# Shaping an antibody against a ferric siderophore reductase

Our target is the FAD-binding FR-type domain of a ferric siderophore reductase from Shewanella frigidimarina. The site spans several strands and their neighbouring loops, mixing basic side chains with hydrophobic patches.

Target: SPTRLTYISDIIEISPYLRRLVLSGEQLANFPADQQGAYVKVLIPQPGETTVNMTLTGPNAAIKRSYTIREFDPVRGQLSLDFVINKHTGPATDWAKLANVGDTVAIAGPGPLKMNRFD

Starting antibody Fv: VH: QVQLQQSGPRLVRPSQTLSLTCAISGDSITSSNVAWSWIRQSPSRGLEWLGRTYYVSRWYNDYAVSVKSRITVNPDTSRNQFTLQLNSVTPEDTALYYCARLLELEGSGSEYFDYWGQGTLVTVSS VL: QSALTQPASVSGSPGQSITISCTGTSSDVGSLYFLSWYQQHPDKAPKVLLYEASKRASGVSSRFSGSKSGNTASLTISGLQAEDQADYHCSSLDINQEYVFGGGTKLTVL

Predicted starting complex, target first:
């Protein structure tokens, strides 16, 4: 499954505990429609870094966290993901709390629509 | 074959710290795409995930909101084991405690608990 | 309020098929894509039966099958046998990145 580089085009503060990140970028042009309710893996940078190792497996792969696709707008090419913040600690919640418009976000998915039957 | 062997005391006084150990054989605690987890089971709350530790270039911890102020999960790479510490226990912490490996499958990214320890019944009473 | 709801008990006779449901709230557990099912015999640790709602873990009999539709996943046990008498738990990731379990279903084989 391909890894896509996106950037945060908007941040919506839904509540003190819930942040919506809107992801944009040309690599979302072929993102499949009708994936509402499916998931992506967000690759989480190490603290203080804005880039990640794009390799999905192995000892140097980034931390990956599954996020439900809140919405994908195929006309605008925009993917919305909701992050719980200020409730617990962890690499994804901590990263999302400090994220800014313009930050790059690497994602994998959406989850496989169909697995190769020989795998 | 991966095996998880639990140890630790089964009676703890209120306000004390509950400590349990999970020893791993057949896998390394620093293996990629796994997390080492604690889950407890009680009649009133069923199975309840408490937290995990895992290694990606360094150690990370994720803890359930309900226990985050009292829990620590520590890896010990030299002994290939990890521990649960739960501070300030009350009788509501009486439960059967399990350690478990959370596996993330390559490709699909699915996650599930594929190996479990034998369970340790911990009673919190005075 | 549980994020995953299961019936407390179900029963069946040997040779029959039974189905156990696991229903999630849409706000907490999403689409149940990563829902897993666990079997737990008395005094034993849980053992994974299914992952991704419908895929069998290694060594699990084809008598166990799973499906999902909307916010409900189902575990079906066909050809019910006495050793299937156990508790069954579903589990999924929630919006807080925590693993949640259903309350469990006790299966009695009559």
């Amino acid at each position: 499954s391909p890894t896509r580089l996106t950037y945060i085009s908007d941040i919506i503060e839904i509540s003190p505990y819930l942040r919506r990140l809107v992801l944009s970028g040309e690599q979302l042009a072929n993102f499949p429609a009708d994936q509402q309710g499916a998931y992506v893996k967000v690759l989480i940078p190490q603290p203080g870094e804005t880039t990640v190792n794009m390799t999905l497996t192995g000892p140097n792969a980034a931390i990956k966290r599954s996020y439900t696709i809140r919405e994908f707008d195929p006309v605008r090419g925009q993917l919305s993901l909701d992050f719980v913040i200020n409730k617990h600690t962890g690499p994804a919640t901590d990263w999302a709390k400090l994220a800014n418009v313009g930050d790059t976000v690497a994602i994998a998915g959406p989850g496989p629509l169909k697995m190769n039957r020989f795998d | 074959q991966v095996q998880l062997q639990q140890s630790g005391p089964r009676l703890v006084r209120p306000s004390q710290t509950l400590s349990l150990t999970c020893a791993i054989s057949g896998d390394s605690i620093t293996s990629s795409n796994v997390a080492w987890s604690w889950i407890r089971q009680s009649p009133s709350r069923g199975l309840e995930w408490l937290g995990r530790t895992y290694y990606v270039s360094r150690w990370y911890n994720d803890y359930a909101v309900s226990v985050k102020s009292r829990i620590t999960v520590n890896p010990d790479t030299s002994r290939n084991q990890f521990t649960l510490q739960l501070n300030s226990v009350t009788p509501e912490d009486t439960a059967l405690y399990y350690c478990a490996r959370l596996l993330e499958l390559e490709g699909s990214g699915s996650e599930y608990f594929d190996y479990w320890g034998q369970g340790t019944l911990v009673t919190v009473s005075s | 309020q549980s994020a995953l709801t299961q019936p407390a008990s179900v029963s069946g006779s040997p040779g029959q098929s039974i189905t156990i449901s696991c229903t999630g709230t849409s706000s907490d557990v999403g689409s149940l894509y990563f829902l897993s099912w666990y079997q737990q015999h008395p005094d034993k640790a849980p053992k994974v039966l299914l992952y991704e709602a419908s895929k069998r873990a290694s060594g699990v009999s084809s008598r166990f099958s799973g499906s999902k539709s909307g916010n409900t996943a189902s575990l079906t046990i066909s050809g019910l046998q006495a050793e299937d008498q156990a508790d069954y738990h579903c589990s999924s990731l929630d919006i807080n990145q925590e693993y949640v379990f259903g309350g469990g279903t006790k299966l009695t084989v009559l």

H: and L: mark the antibody's heavy and light chains, each numbered sequentially, and unprefixed residues belong to the target. All structures and binding outcomes here are computed, not measured at the bench.

## Step 1

Q: Tighter or looser binding after changing H:valine 56 to arginine?

A: Far looser, by prediction. In CDR-H2, H:Val56 rests against the target's Ile63. With arginine, the antibody cannot be placed reliably, so no contacts explain the loss. The starting design remains the running best.

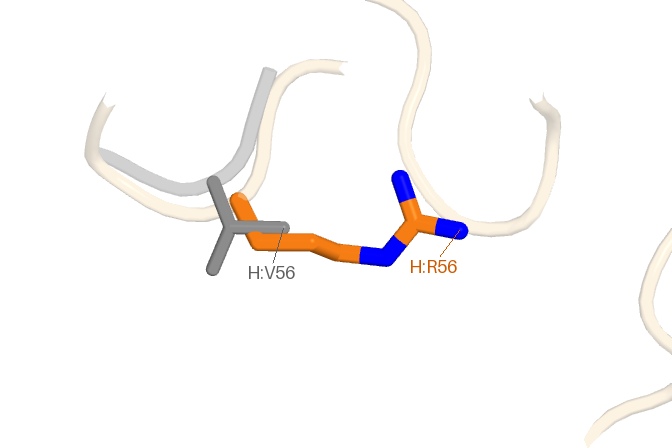
H:valine 56 to arginine, with the old binder laid onto the new pose: the old side chain is gray, the new one orange, and target residues, otherwise blue, are too distant to draw. In every panel, a dashed line is a polar contact in that particular model; a bond that most other predictions lack is treated as absent in the text.

## Step 2

Q: Weaker or stronger: the binder with H:valine 56 to lysine and H:glycine 107 to serine?

A: Slightly stronger, as modelled, and both replacements carry forward. H:Lys56 keeps the Ile63 contact, despite lying near the like charge of Lys64. In CDR-H3, H:Gly107 only grazes Ser1, whereas H:Ser107 brushes Leu113, Lys114 and Met115. H:Glu104 also gains a salt bridge to Lys64, which may account for the small improvement.

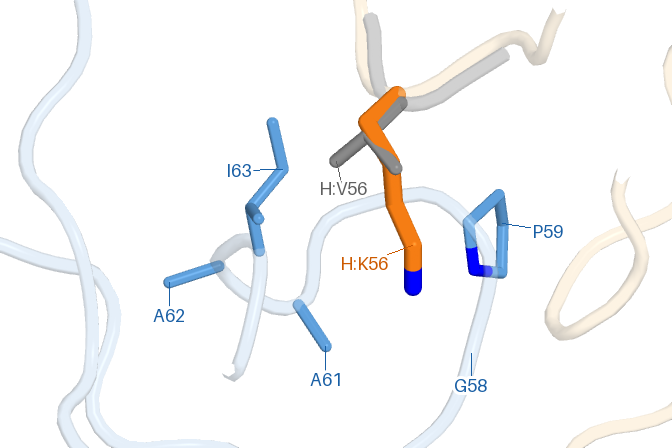
H:valine 56 to lysine, beside the target's Pro59, Ala61, Ala62 and Ile63.

## Step 3

Q: Assuming the H:lysine 56 to arginine variant were built, would it beat the running best at binding the target?

A: Probably not; they are predicted to be even, so lysine stays. Both side chains lean on Ile63. Elsewhere, H:Glu111 gains a salt bridge to Lys41 while L:Tyr33 leaves Tyr39. Notice that this variant differs from step 1's only by H:Ser107, which apparently makes arginine tolerable.

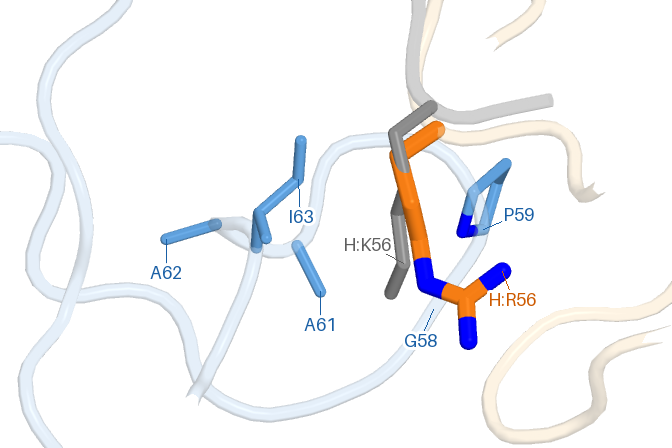
H:lysine 56 to arginine, beside the target's Pro59, Ala61, Ala62 and Ile63.

## Step 4

Q: Tighter or looser after H:serine 32 to phenylalanine, L:phenylalanine 34 to histidine and L:isoleucine 95 to tryptophan?

A: Much looser, the prediction says, and none is kept. Beforehand, H:Ser32 touches Gly58, L:Phe34 meets Tyr39 and Ser66, and L:Ile95 sits against Val84. Afterward, the pose is too uncertain to read. The two bulkier side chains may crowd the interface, but we cannot single out a cause.

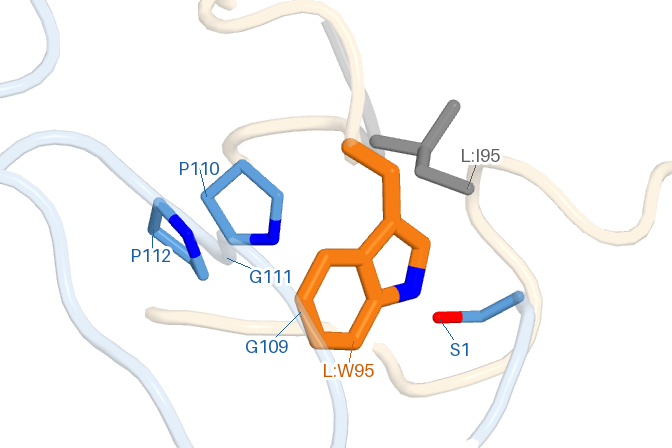
L:isoleucine 95 to tryptophan, with the old binder overlaid on the new pose, near the target's Ser1 and Gly109 through Pro112.

## Step 5

Q: Weaker or stronger: the binder with H:serine 32 to glycine, H:glycine 109 to leucine and L:glutamine 97 to glycine?

A: Weaker, as computed, so the running best stands. H:Leu109 keeps glycine's backbone hydrogen bond to Lys41 and adds packing against Lys41, Lys64 and Leu113. But H:Gly32 now only skims Gly58 and Pro59, and removing L:Gln97 costs its contacts with Arg65 and Tyr67 and its hydrogen bond to the Ser66 backbone. The H:Glu104 bridge to Lys64 goes too. These losses seem to outweigh the added packing.

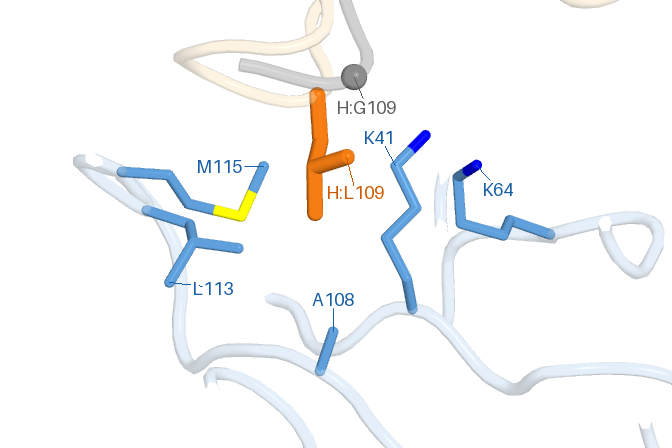
H:glycine 109 to leucine, among the target's Lys41, Lys64 and Leu113.

## Step 6

Q: If we built the H:tyrosine 60 to histidine variant, would it outbind the running best?

A: Probably not; it is predicted to fall far short, and tyrosine stays. H:Tyr60 hydrogen-bonds to Gln46 and lies against Ile63 and Pro91. Histidine yields no trustworthy pose. Its smaller, more polar ring presumably cannot both cover the hydrophobic patch and reach Gln46.

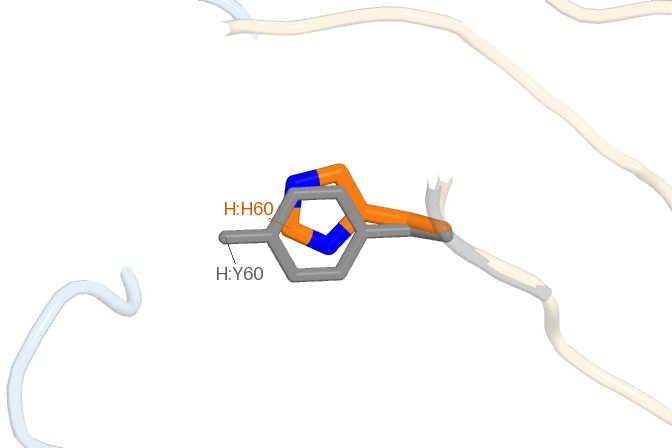
H:tyrosine 60 to histidine, with the old binder overlaid on the new pose and no target residue near enough to draw.

## Step 7

Q: Tighter or looser after H:serine 107 to threonine, L:tyrosine 33 to asparagine and L:glutamine 97 to asparagine?

A: Far looser, by prediction, and we keep none. H:Ser107 makes only glancing contacts, but L:Tyr33 lies against Tyr39 and Pro112, and L:Gln97 reaches Arg65, Ser66 and Tyr67. Losing a ring and shortening an amide's reach could both hurt, though no dependable pose emerges to confirm it.

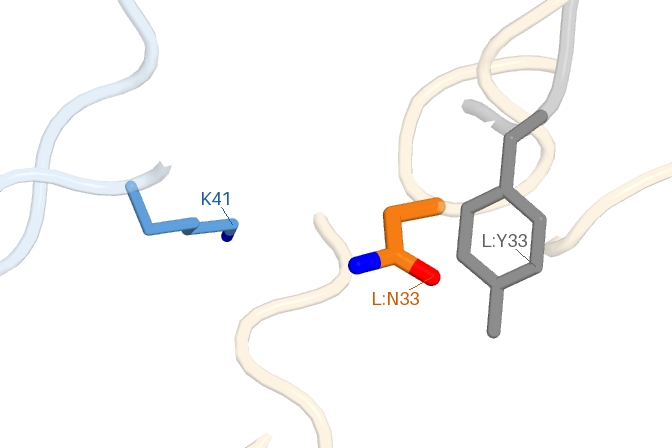
L:tyrosine 33 to asparagine, with the old binder overlaid on the new pose, near the target's Lys41.

## Step 8

Q: Weaker or stronger: the binder with H:lysine 56 to phenylalanine, H:serine 107 to methionine and L:tyrosine 33 to tryptophan?

A: Much weaker, as modelled, so all are dropped. H:Phe56 reaches beyond Ile63 to Pro45, Gln46, Pro47 and Pro91. H:Met107 moves to Thr57, and L:Trp33 adds a hydrogen bond to the Gly37 backbone and broader packing. Yet the pose shifts: H:Tyr60 loses Gln46 and Ile63, and H:Asp62 loses its salt bridge to Arg65. New contacts apparently cannot repay displaced anchors.

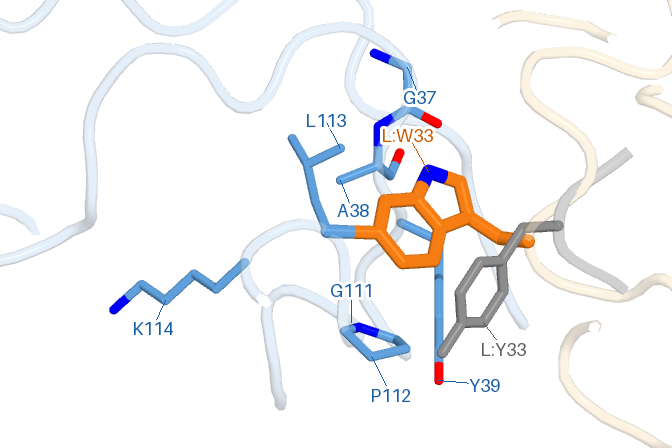
L:tyrosine 33 to tryptophan, beside the target's Gly37, Tyr39, Pro112 and Leu113.

## Step 9

Q: Would a variant with H:serine 107 to glutamine, H:glycine 109 to leucine and L:glutamine 97 to glutamate beat the running best?

A: Probably not; its predicted binding falls short, and nothing carries forward. H:Gln107 gains a backbone hydrogen bond with Leu113, and L:Glu97 trades the Ser66 bond for a salt bridge to Arg65 and a hydrogen bond to Tyr67. H:Leu109 adds packing but loses the backbone bond to Lys41. As in step 5, the H:Glu104 bridge to Lys64 disappears, hinting that leucine disturbs this loop.

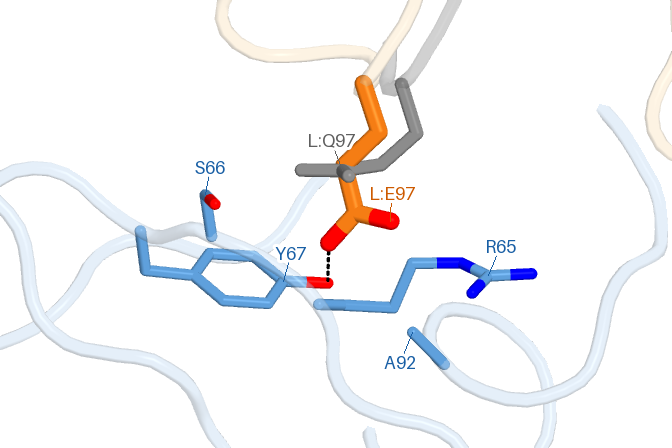
L:glutamine 97 to glutamate, beside the target's Arg65, Ser66 and Tyr67.

## Step 10

Q: Tighter or looser after H:lysine 56 to valine?

A: Neither, really, in the prediction, so lysine stays. Valine still touches Ile63, without placing a positive charge near Lys64. Since undoing this replacement costs essentially nothing, step 2's slight gain probably comes from H:Ser107.

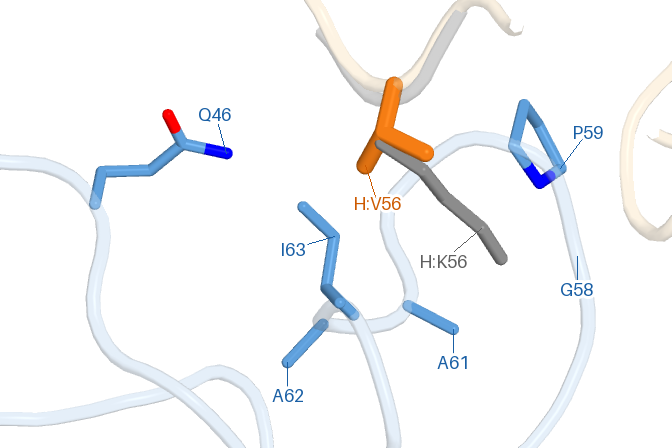
H:lysine 56 to valine, near the target's Gln46, Pro59 and Ile63.

## Step 11

Q: Weaker or stronger: the binder with H:lysine 56 to leucine?

A: Neither, as computed, and the running best holds. Leucine keeps Ile63 and adds Pro59, Ala61 and Ala62, while H:Tyr54 slips off Ile63. Extra hydrophobic contact here seems to bring no net benefit.

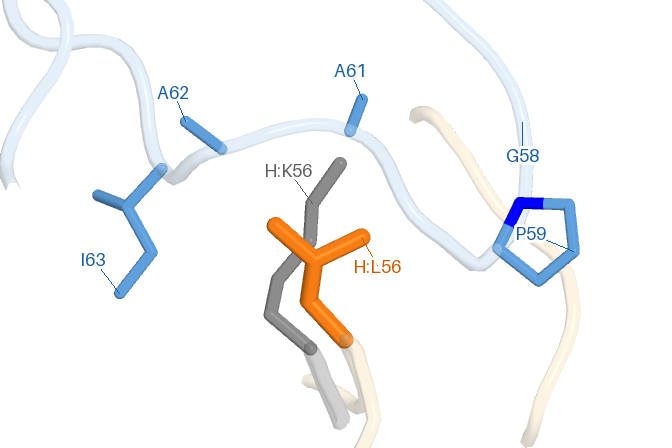
H:lysine 56 to leucine, beside the target's Pro59, Ala61, Ala62 and Ile63.

## Step 12

Q: Suppose we built H:serine 32 to valine, H:tyrosine 60 to valine and L:asparagine 96 to tryptophan together. Would that beat the running best?

A: Probably not; it is predicted to bind far worse and is set aside. The original residues contact Gly58, the patch around Ile63, and His88, respectively. The variant has no credible pose. Step 6 makes the lost tyrosine a suspect, though the other replacements may contribute.

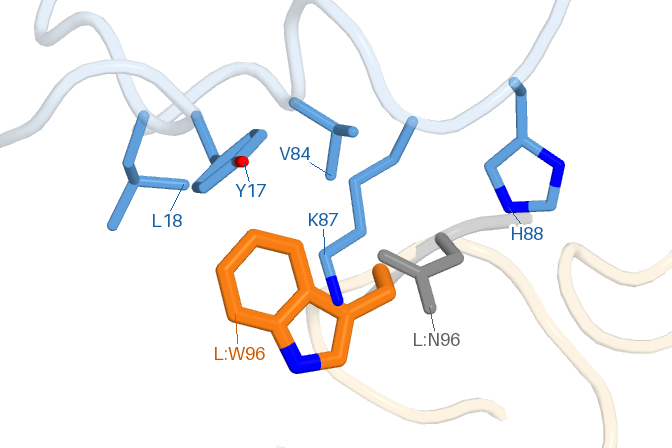
L:asparagine 96 to tryptophan, near the target's Val84, Lys87 and His88.

## Step 13

Q: Tighter or looser after H:tyrosine 54 to methionine?

A: Slightly tighter, by prediction, and methionine joins the running best. H:Tyr54 touches Ile63 and hydrogen-bonds to Arg65, whereas H:Met54 merely brushes Arg65. These local contacts do not explain the gain, although a salt bridge forming between H:Glu111 and Lys41 may help.

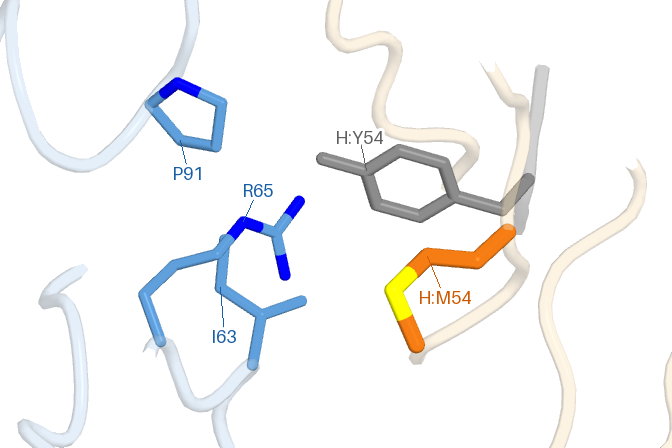
H:tyrosine 54 to methionine, near the target's Ile63, Arg65 and Pro91.

## Step 14

Q: Weaker or stronger: the binder with H:glutamate 106 to threonine?

A: Weaker, as modelled, so glutamate stays. Threonine settles against Thr57, which glutamate hardly reaches, and CDR-H2 gains contacts too. However, L:Ile95 loses Val84. That loss may matter, but the contacts give no clear explanation.

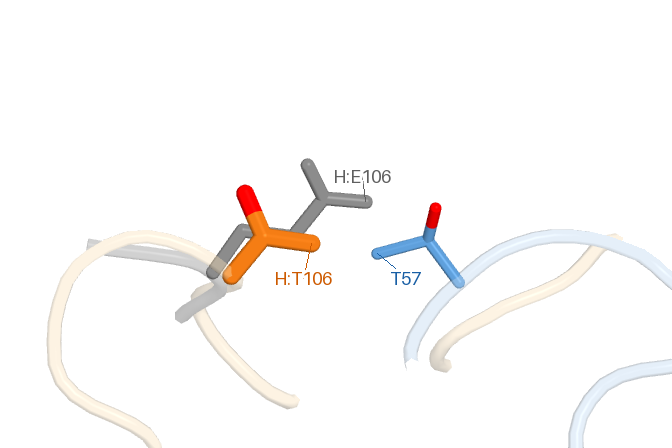
H:glutamate 106 to threonine, beside the target's Thr57.

## Step 15

Q: Would a variant with H:methionine 54 to glutamate, H:glutamate 106 to threonine and L:glycine 30 to valine outbind the running best?

A: Most likely, yes; the predicted gain is large, and all three are kept. Where methionine only brushes Arg65, H:Glu54 forms a salt bridge with it and rests on Ile63, perhaps also offsetting repulsion between H:Arg52 and Arg65. H:Thr106 meets Thr57 and Asn116 and makes backbone-to-backbone hydrogen bonds with Met115 and Asn116. L:Val30 turns a faint touch on Thr68 into a backbone hydrogen bond and lies against Tyr67.

Threonine alone is unfavorable in step 14, so the gain appears to need one or both of its companions. We cannot divide the credit further.

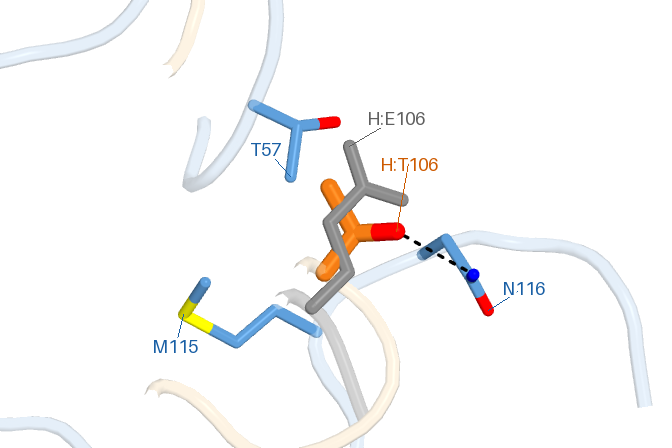
H:glutamate 106 to threonine, beside the target's Thr57, Met115 and Asn116.

## What this target wants

The best design overall comes from step 15 and is predicted to bind far better than the start. It carries H:Glu54, H:Lys56, H:Thr106, H:Ser107 and L:Val30.

Final antibody Fv: VH: QVQLQQSGPRLVRPSQTLSLTCAISGDSITSSNVAWSWIRQSPSRGLEWLGRTEYKSRWYNDYAVSVKSRITVNPDTSRNQFTLQLNSVTPEDTALYYCARLLELTSSGSEYFDYWGQGTLVTVSS VL: QSALTQPASVSGSPGQSITISCTGTSSDVVSLYFLSWYQQHPDKAPKVLLYEASKRASGVSSRFSGSKSGNTASLTISGLQAEDQADYHCSSLDINQEYVFGGGTKLTVL

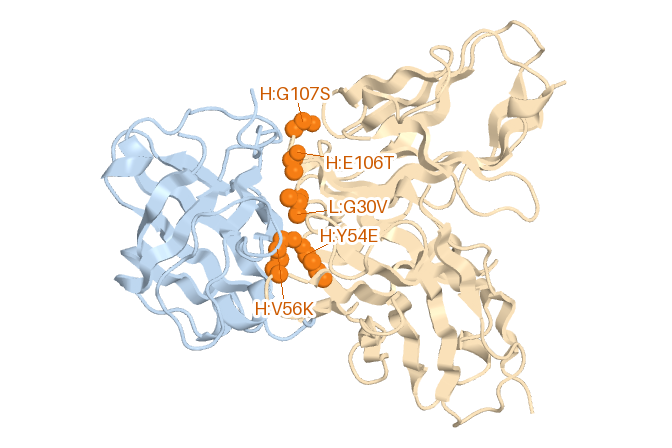
The whole final complex, with the target pale blue, the binder pale orange and side chains that differ from the start as orange spheres.

The predictions favor acidic side chains facing the target's basic strands: H:Glu54 and H:Asp62 at Arg65, H:Glu104 at Lys41 and Lys64, and H:Glu111 at Lys41. They favor H:Tyr60, whose ring and hydroxyl can serve Ile63, Pro91 and Gln46 at once. In CDR-H3, they lean toward small residues, H:Ser107 and H:Gly109, and favor H:Thr106 only in combination. With H:Ser107 present, lysine, arginine, valine and leucine do about equally well at H:56.

On the light chain, the favored design keeps aromatic L:Tyr33 and L:Phe34 against Tyr39, aliphatic L:Val30 and L:Ile95 against Tyr67 and Val84, and the amide of L:Gln97 at Ser66. These positions are only ever changed in groups, so their individual needs are less certain.

The predictions discourage shrinking H:Tyr60, stripping away light-chain contacts, and adding several bulky side chains at once, which can win local packing at the expense of the whole pose.